# Nanobody changes against an MSBL1 DUF5615 protein

Target, a DUF5615 domain-containing protein from candidate division MSBL1 (possibly one domain of it): MGKVKILADENVRREVVAILKNLEVNIEHVSEAGRRGLSDKKQLEYANKKGRAVLTHDADFTQISEKTENKGVIYVTKPVSAKREAKEVLDVVDSYEPKEIENLIIFVPQS

Starting nanobody, numbered sequentially along the chain: EVQLVESGGGLVQAGGSLRLSCVASGITIEDPILAWYRQPPGNERDWVATIGSRQISYADSVKGRFTVSRDNAKNTLYLQMNSLEPEDTATYYCWDFKHEIWGQGTLVTVSS

Predicted complex (target, then binder):
């Protein structure tokens, strides 16, 4: 069973993605996929096609995800350092199997 | 005790090159996640590049002009800066992910 794979939305800092890749997290940024500027619905469709949970700072994305099957959403609820964001996301990847996170919204940071 | 010490900053003309060093003590740079950041005068600290065991990533503004490398024998991280522009003027910092420490910084001034 593989680990959770992630698609980072355009509002996720590139430095967070760089840290996570070096923590051996399977993560792609929408800019790397040529998907910048797509609607939230199309981004979710792409993530589902690639078997990826979505990492986002956008509360509107969570509303769409509640109405559509998905591979999980990791929602960053408040500004935190790049290190903190990366560690929170790594903790999610280490805590959930892909099937466990499907159709869930995981809120980070966990306070 | 963990420390990072940057050096190699100075005054250089636009179009020039400069190589920065970050010497680590109390940690090894073999496979740690390290980064370069820069703080232009009067501005916030900006991400430049990150190196770890898997890959090196660059900010779009420096991609193709800056190269990160490491020398494990010297426990040193390097930033090779080519085709420098006045907008590259900043204090450059080395940063260690695991210990959350910064170096003291080294000033780079690019004159037009």

All structures and binding outcomes here were computed by a prediction model, not measured.

## Trial 1: S53D

S53D in CDR2 left predicted affinity about level. Serine and aspartate both only grazed target N22, so the added charge found no partner. The starting design remained the parent.

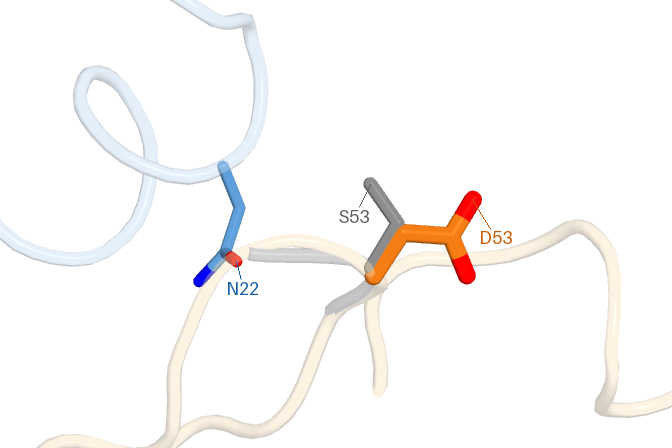
S53D beside target N22, with the old side chain gray, the new one orange and target residues blue. Here and below, any dashes link polar atoms that lie close in one sampled model; a bond that most other predictions lack is treated as absent in the text.

## Trial 2: T50H/I51E

T50H/I51E in CDR2 brought a large predicted loss and was dropped. T50 had rested against target A18, while I51 only brushed N22; the variant could not be placed reliably. Histidine may have crowded A18, or glutamate may have unsettled the loop, but the effects could not be separated.

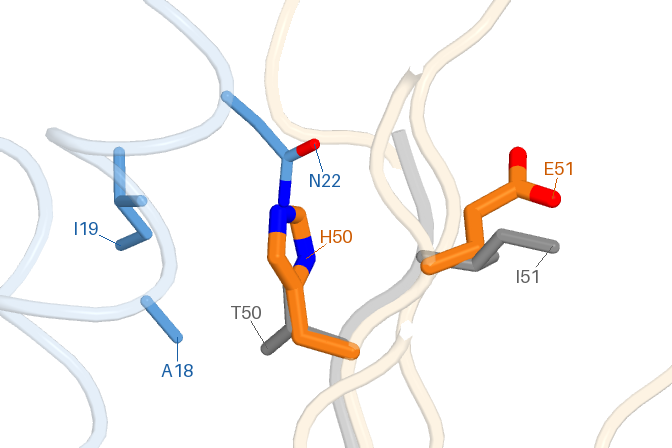
T50H/I51E overlaid on the parent's pose, with target A18, I19 and N22.

## Trial 3: K98E

K98E in CDR3 was computed to be favorable and became the parent. Either residue made only marginal contact with target K83. Reversing the charge near that lysine plausibly replaced repulsion with attraction, which needs no close contact.

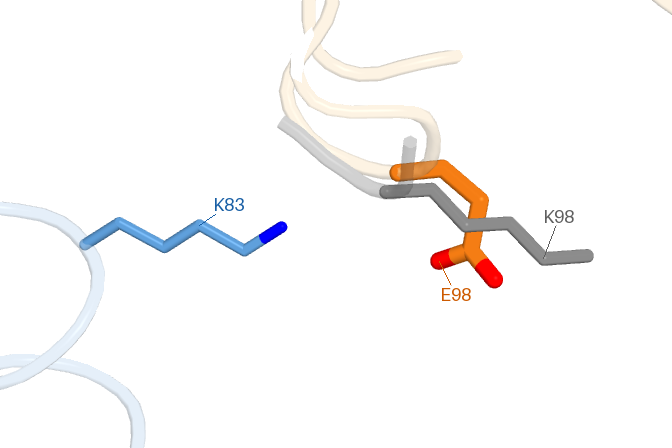
K98E near target K83.

## Trial 4: Q55I/F97W

Predicted affinity was lower with Q55I/F97W, and the parent stayed. In CDR2, I55 kept glutamine's contacts with target K21 and N22. In CDR3, W97 still lay against target I19, L23, K83 and K87 but lacked phenylalanine's backbone hydrogen bond to K83. Binder E100 gained a salt bridge to K87, while R54 stopped packing against N22. The larger ring may have fitted less well, though neither change was tested alone.

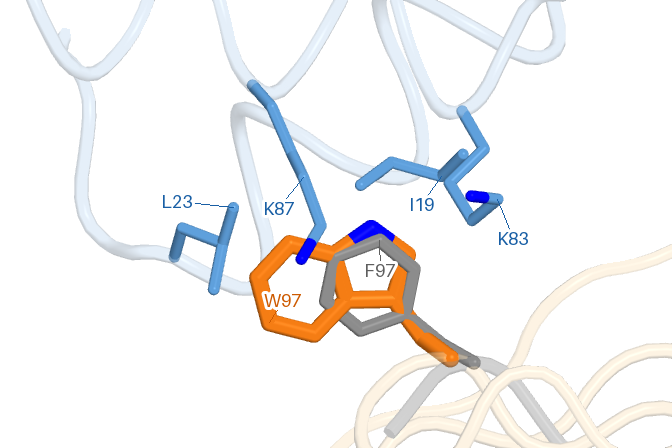
F97W among target I19, L23, K83 and K87.

## Trial 5: S53G

S53G was predicted to be harmless but offered no gain, so it was not kept. Glycine skimmed target N22 as serine had, suggesting that the hydroxyl contributed little.

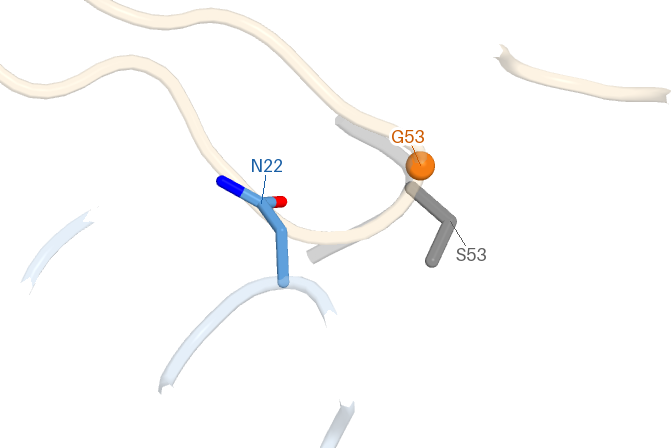
S53G next to target N22.

## Trial 6: I33V

I33V in CDR1 was computed to be strongly unfavorable and was discarded. Isoleucine had nestled against target N22 and L23, whereas the valine variant had no dependable binding position. Valine is just one carbon smaller, so isoleucine's extra reach probably mattered at this partly hydrophobic patch.

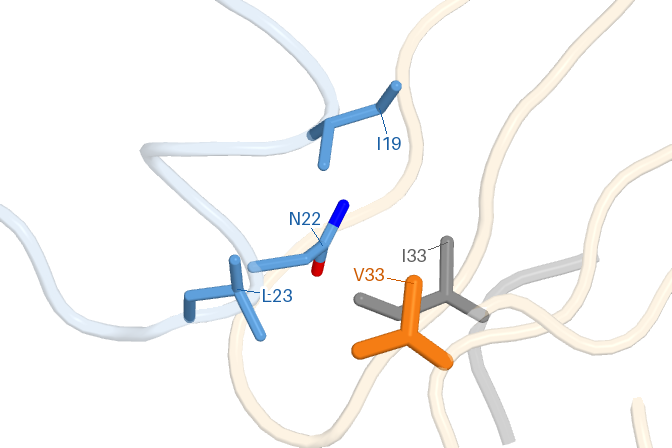
I33V with target I19, N22 and L23.

## Trial 7: T50I

Predicted affinity was far lower with T50I, which was set aside. Threonine had touched target A18, and isoleucine reached E15 and I19 as well. The broader contact may have meant crowding against the target's helix, which would also fit the earlier result with histidine.

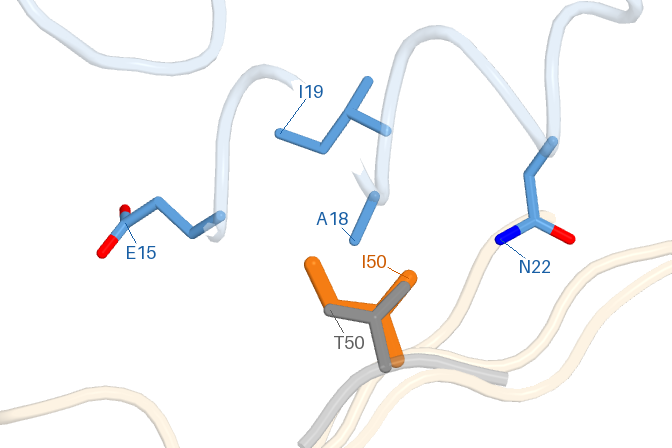
T50I facing target E15, A18, I19 and N22.

## Trial 8: S53D

S53D, now on the parent carrying K98E, gave a predicted loss and was not adopted. Position 53 again made only glancing contact with target N22. The contacts did not explain why a previously neutral change was now costly.

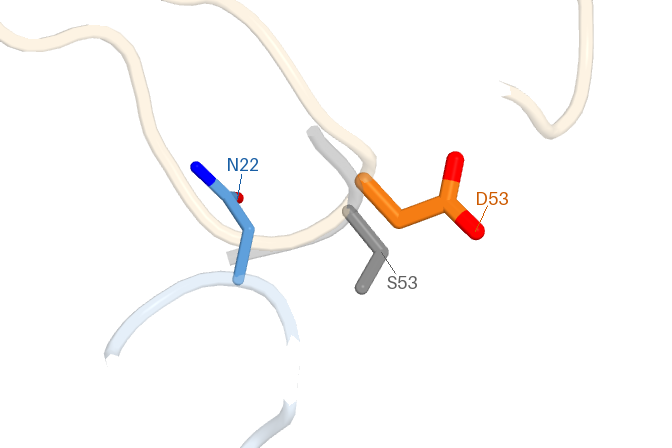
S53D near target N22.

## Trial 9: E100Q

E100Q in CDR3 was predicted to be very harmful, leaving the parent in place. Glutamate had leaned on target K83 and formed a salt bridge with it; with glutamine, the model settled on no clear arrangement. Because the two are nearly the same shape, the missing negative charge was the likely cause.

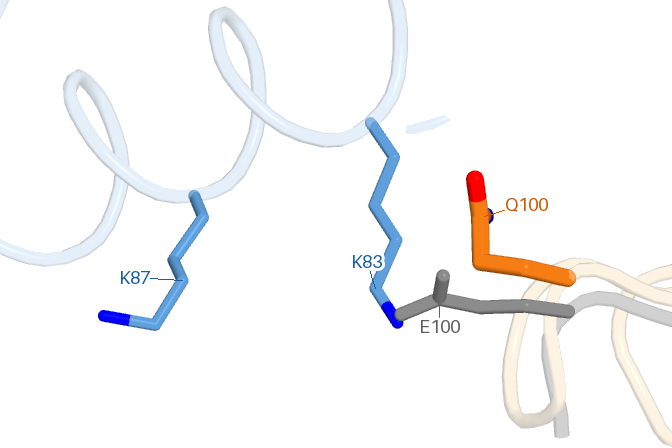
E100Q with target K83 and K87.

## Trial 10: R54L/Q55H

R54L/Q55H in CDR2 produced a predicted gain and was carried forward. L54 gave up arginine's salt bridge to target E24 but still lay against N22 and E24. H55 sat against target K21 as glutamine had, and both positions kept their backbone hydrogen bonds to N22. Binder W95 lost its packing against target K83, and E100 its salt bridge to that residue. These contacts did not explain the gain, and neither change could be credited alone.

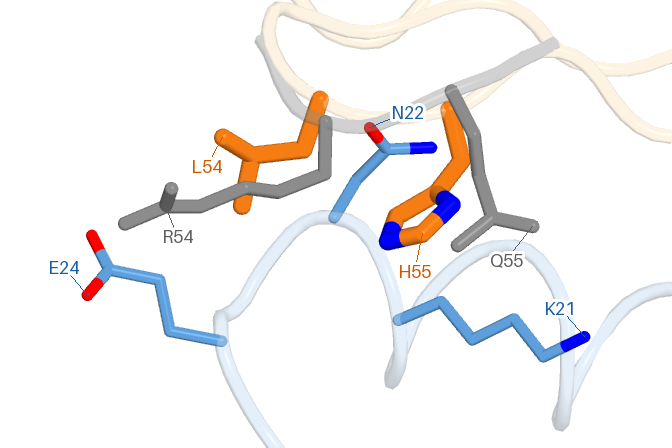
R54L/Q55H alongside target K21, N22 and E24.

## Trial 11: E100D

Predicted affinity was higher with E100D, which became the new parent. Aspartate rested against target K83 as glutamate had, and binder W95 regained its contact with K83, while framework D60 lost a salt bridge to target R36. The shorter side chain may have let CDR3 sit more snugly while preserving the charge that glutamine had lacked.

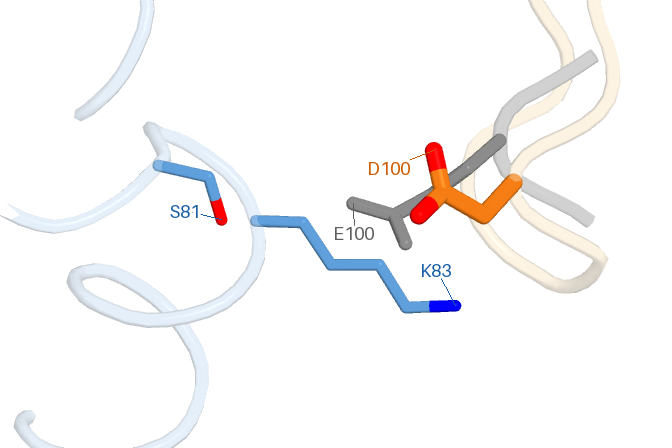
E100D beside target S81 and K83.

## Trial 12: G52F

G52F in CDR2 caused a large predicted loss and was rejected. Glycine had scarcely reached target N22. In the variant, the nanobody sat differently, with F52 against target I19, L23, K83, K87 and L90, largely the patch that F97 occupied in the parent. The ring probably could not fit the original arrangement, or was drawn to that hydrophobic surface.

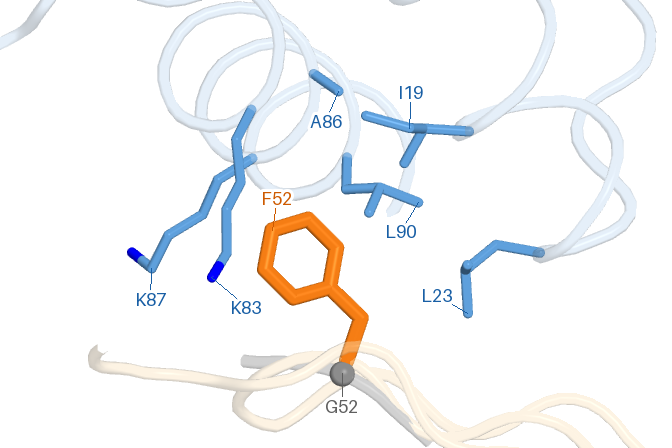
G52F with the old binder overlaid on the new pose, showing target I19, L23, K83, A86, K87 and L90.

## Trial 13: L54A

L54A was computed to be roughly neutral, and the parent kept leucine. Alanine no longer packed against target N22 and E24 but retained the backbone hydrogen bond to N22. Framework K63 also ceased to sit near the like-charged target R14. The backbone seemed to matter more at position 54 than leucine's bulk.

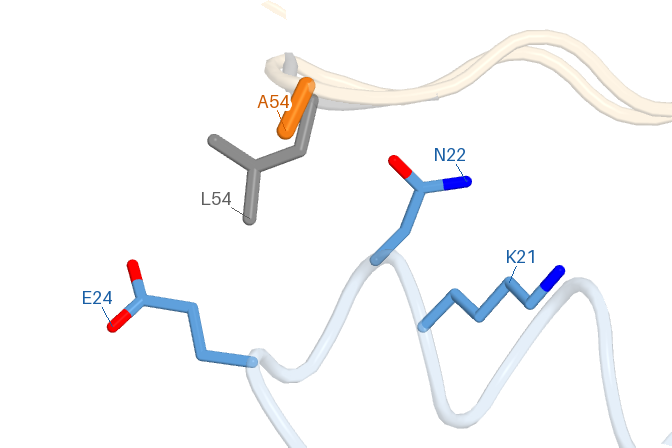
L54A with target K21, N22 and E24.

## Trial 14: D31G/H99L

D31G/H99L made little difference to predicted affinity and was not retained. Position 31 in CDR1 had no consistent target contact before or after, and position 99 in CDR3 stayed at the fringe of target K83. Binder E98 gained a salt bridge to target K87, with no evident net benefit.

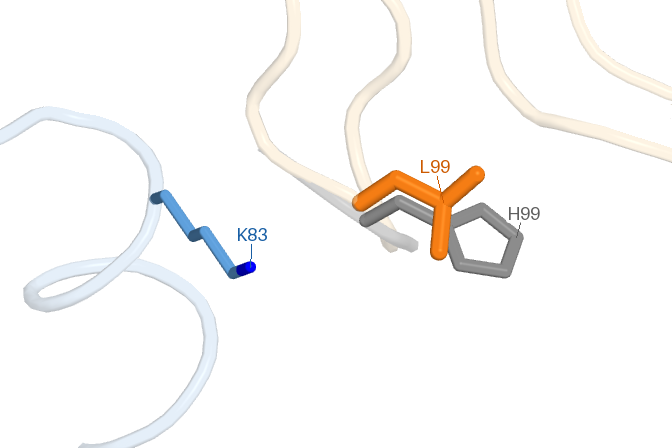
H99L near target K83.

## Trial 15: I51Y

Predicted affinity held about steady with I51Y, so the parent stood. Tyrosine, like isoleucine, hardly met target N22, although binder S57 lost its contact with A18. Position 51 apparently had room for a ring, which said little about the charged glutamate tried earlier.

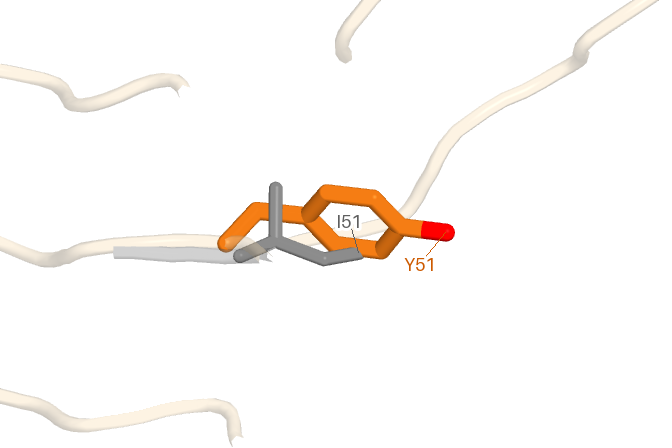
I51Y, with no target residue close enough to be drawn.

## Trial 16: F97Q/D100Y

F97Q/D100Y was predicted to be severely harmful and was abandoned. F97 had covered target I19, L23, K83 and K87 and made a backbone hydrogen bond to K83, which D100 also touched. The variant could not be positioned with any certainty. Losing either the hydrophobic ring or the negative charge could have been responsible.

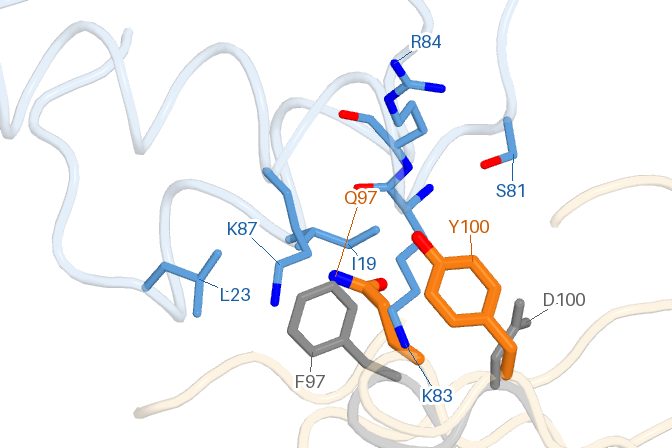
F97Q/D100Y overlaid on the parent's pose, with target I19, L23, S81, K83, R84 and K87.

## R54L/Q55H/K98E/E100D

The best design combined the changes from trials 3, 10 and 11. Its predicted affinity was far higher than that of the starting design, and its interface was modelled with confidence.

Final sequence: EVQLVESGGGLVQAGGSLRLSCVASGITIEDPILAWYRQPPGNERDWVATIGSLHISYADSVKGRFTVSRDNAKNTLYLQMNSLEPEDTATYYCWDFEHDIWGQGTLVTVSS

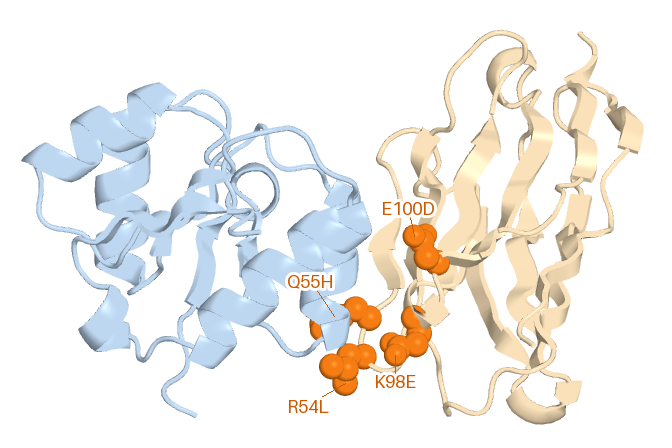
The final complex, with the target pale blue, the binder pale orange and side chains that differ from the start as orange spheres.

## What this target wants from a binder

The predictions favored hydrophobic cover for the target's helical I19 and L23, supplied by binder I33, W95 and F97. Isoleucine was strongly preferred to valine at 33. Phenylalanine remained the best-supported choice at 97, although alternatives were tested only in pairs.

Near target K83 and K87, they favored acidic CDR3 residues: glutamate at 98, whose backbone hydrogen-bonded to K83 in the final model, and the shorter aspartate at 100.

In CDR2, they favored a small threonine at 50 against target A18, glycine at 52, and backbone hydrogen bonds from 54 and 55 to target N22. The L54/H55 pair did well, with alanine also tolerated at 54. Framework Y37, W47 and D60 engaged target R14 and E15 through a hydrogen bond, packing and a salt bridge, but were never varied.

The predictions argued against bulk at 50 or 52, shortening 33, neutralizing 100, and aspartate at 53 once E98 was present. The changes tried at 31 and 99, and tyrosine at 51, offered no predicted benefit.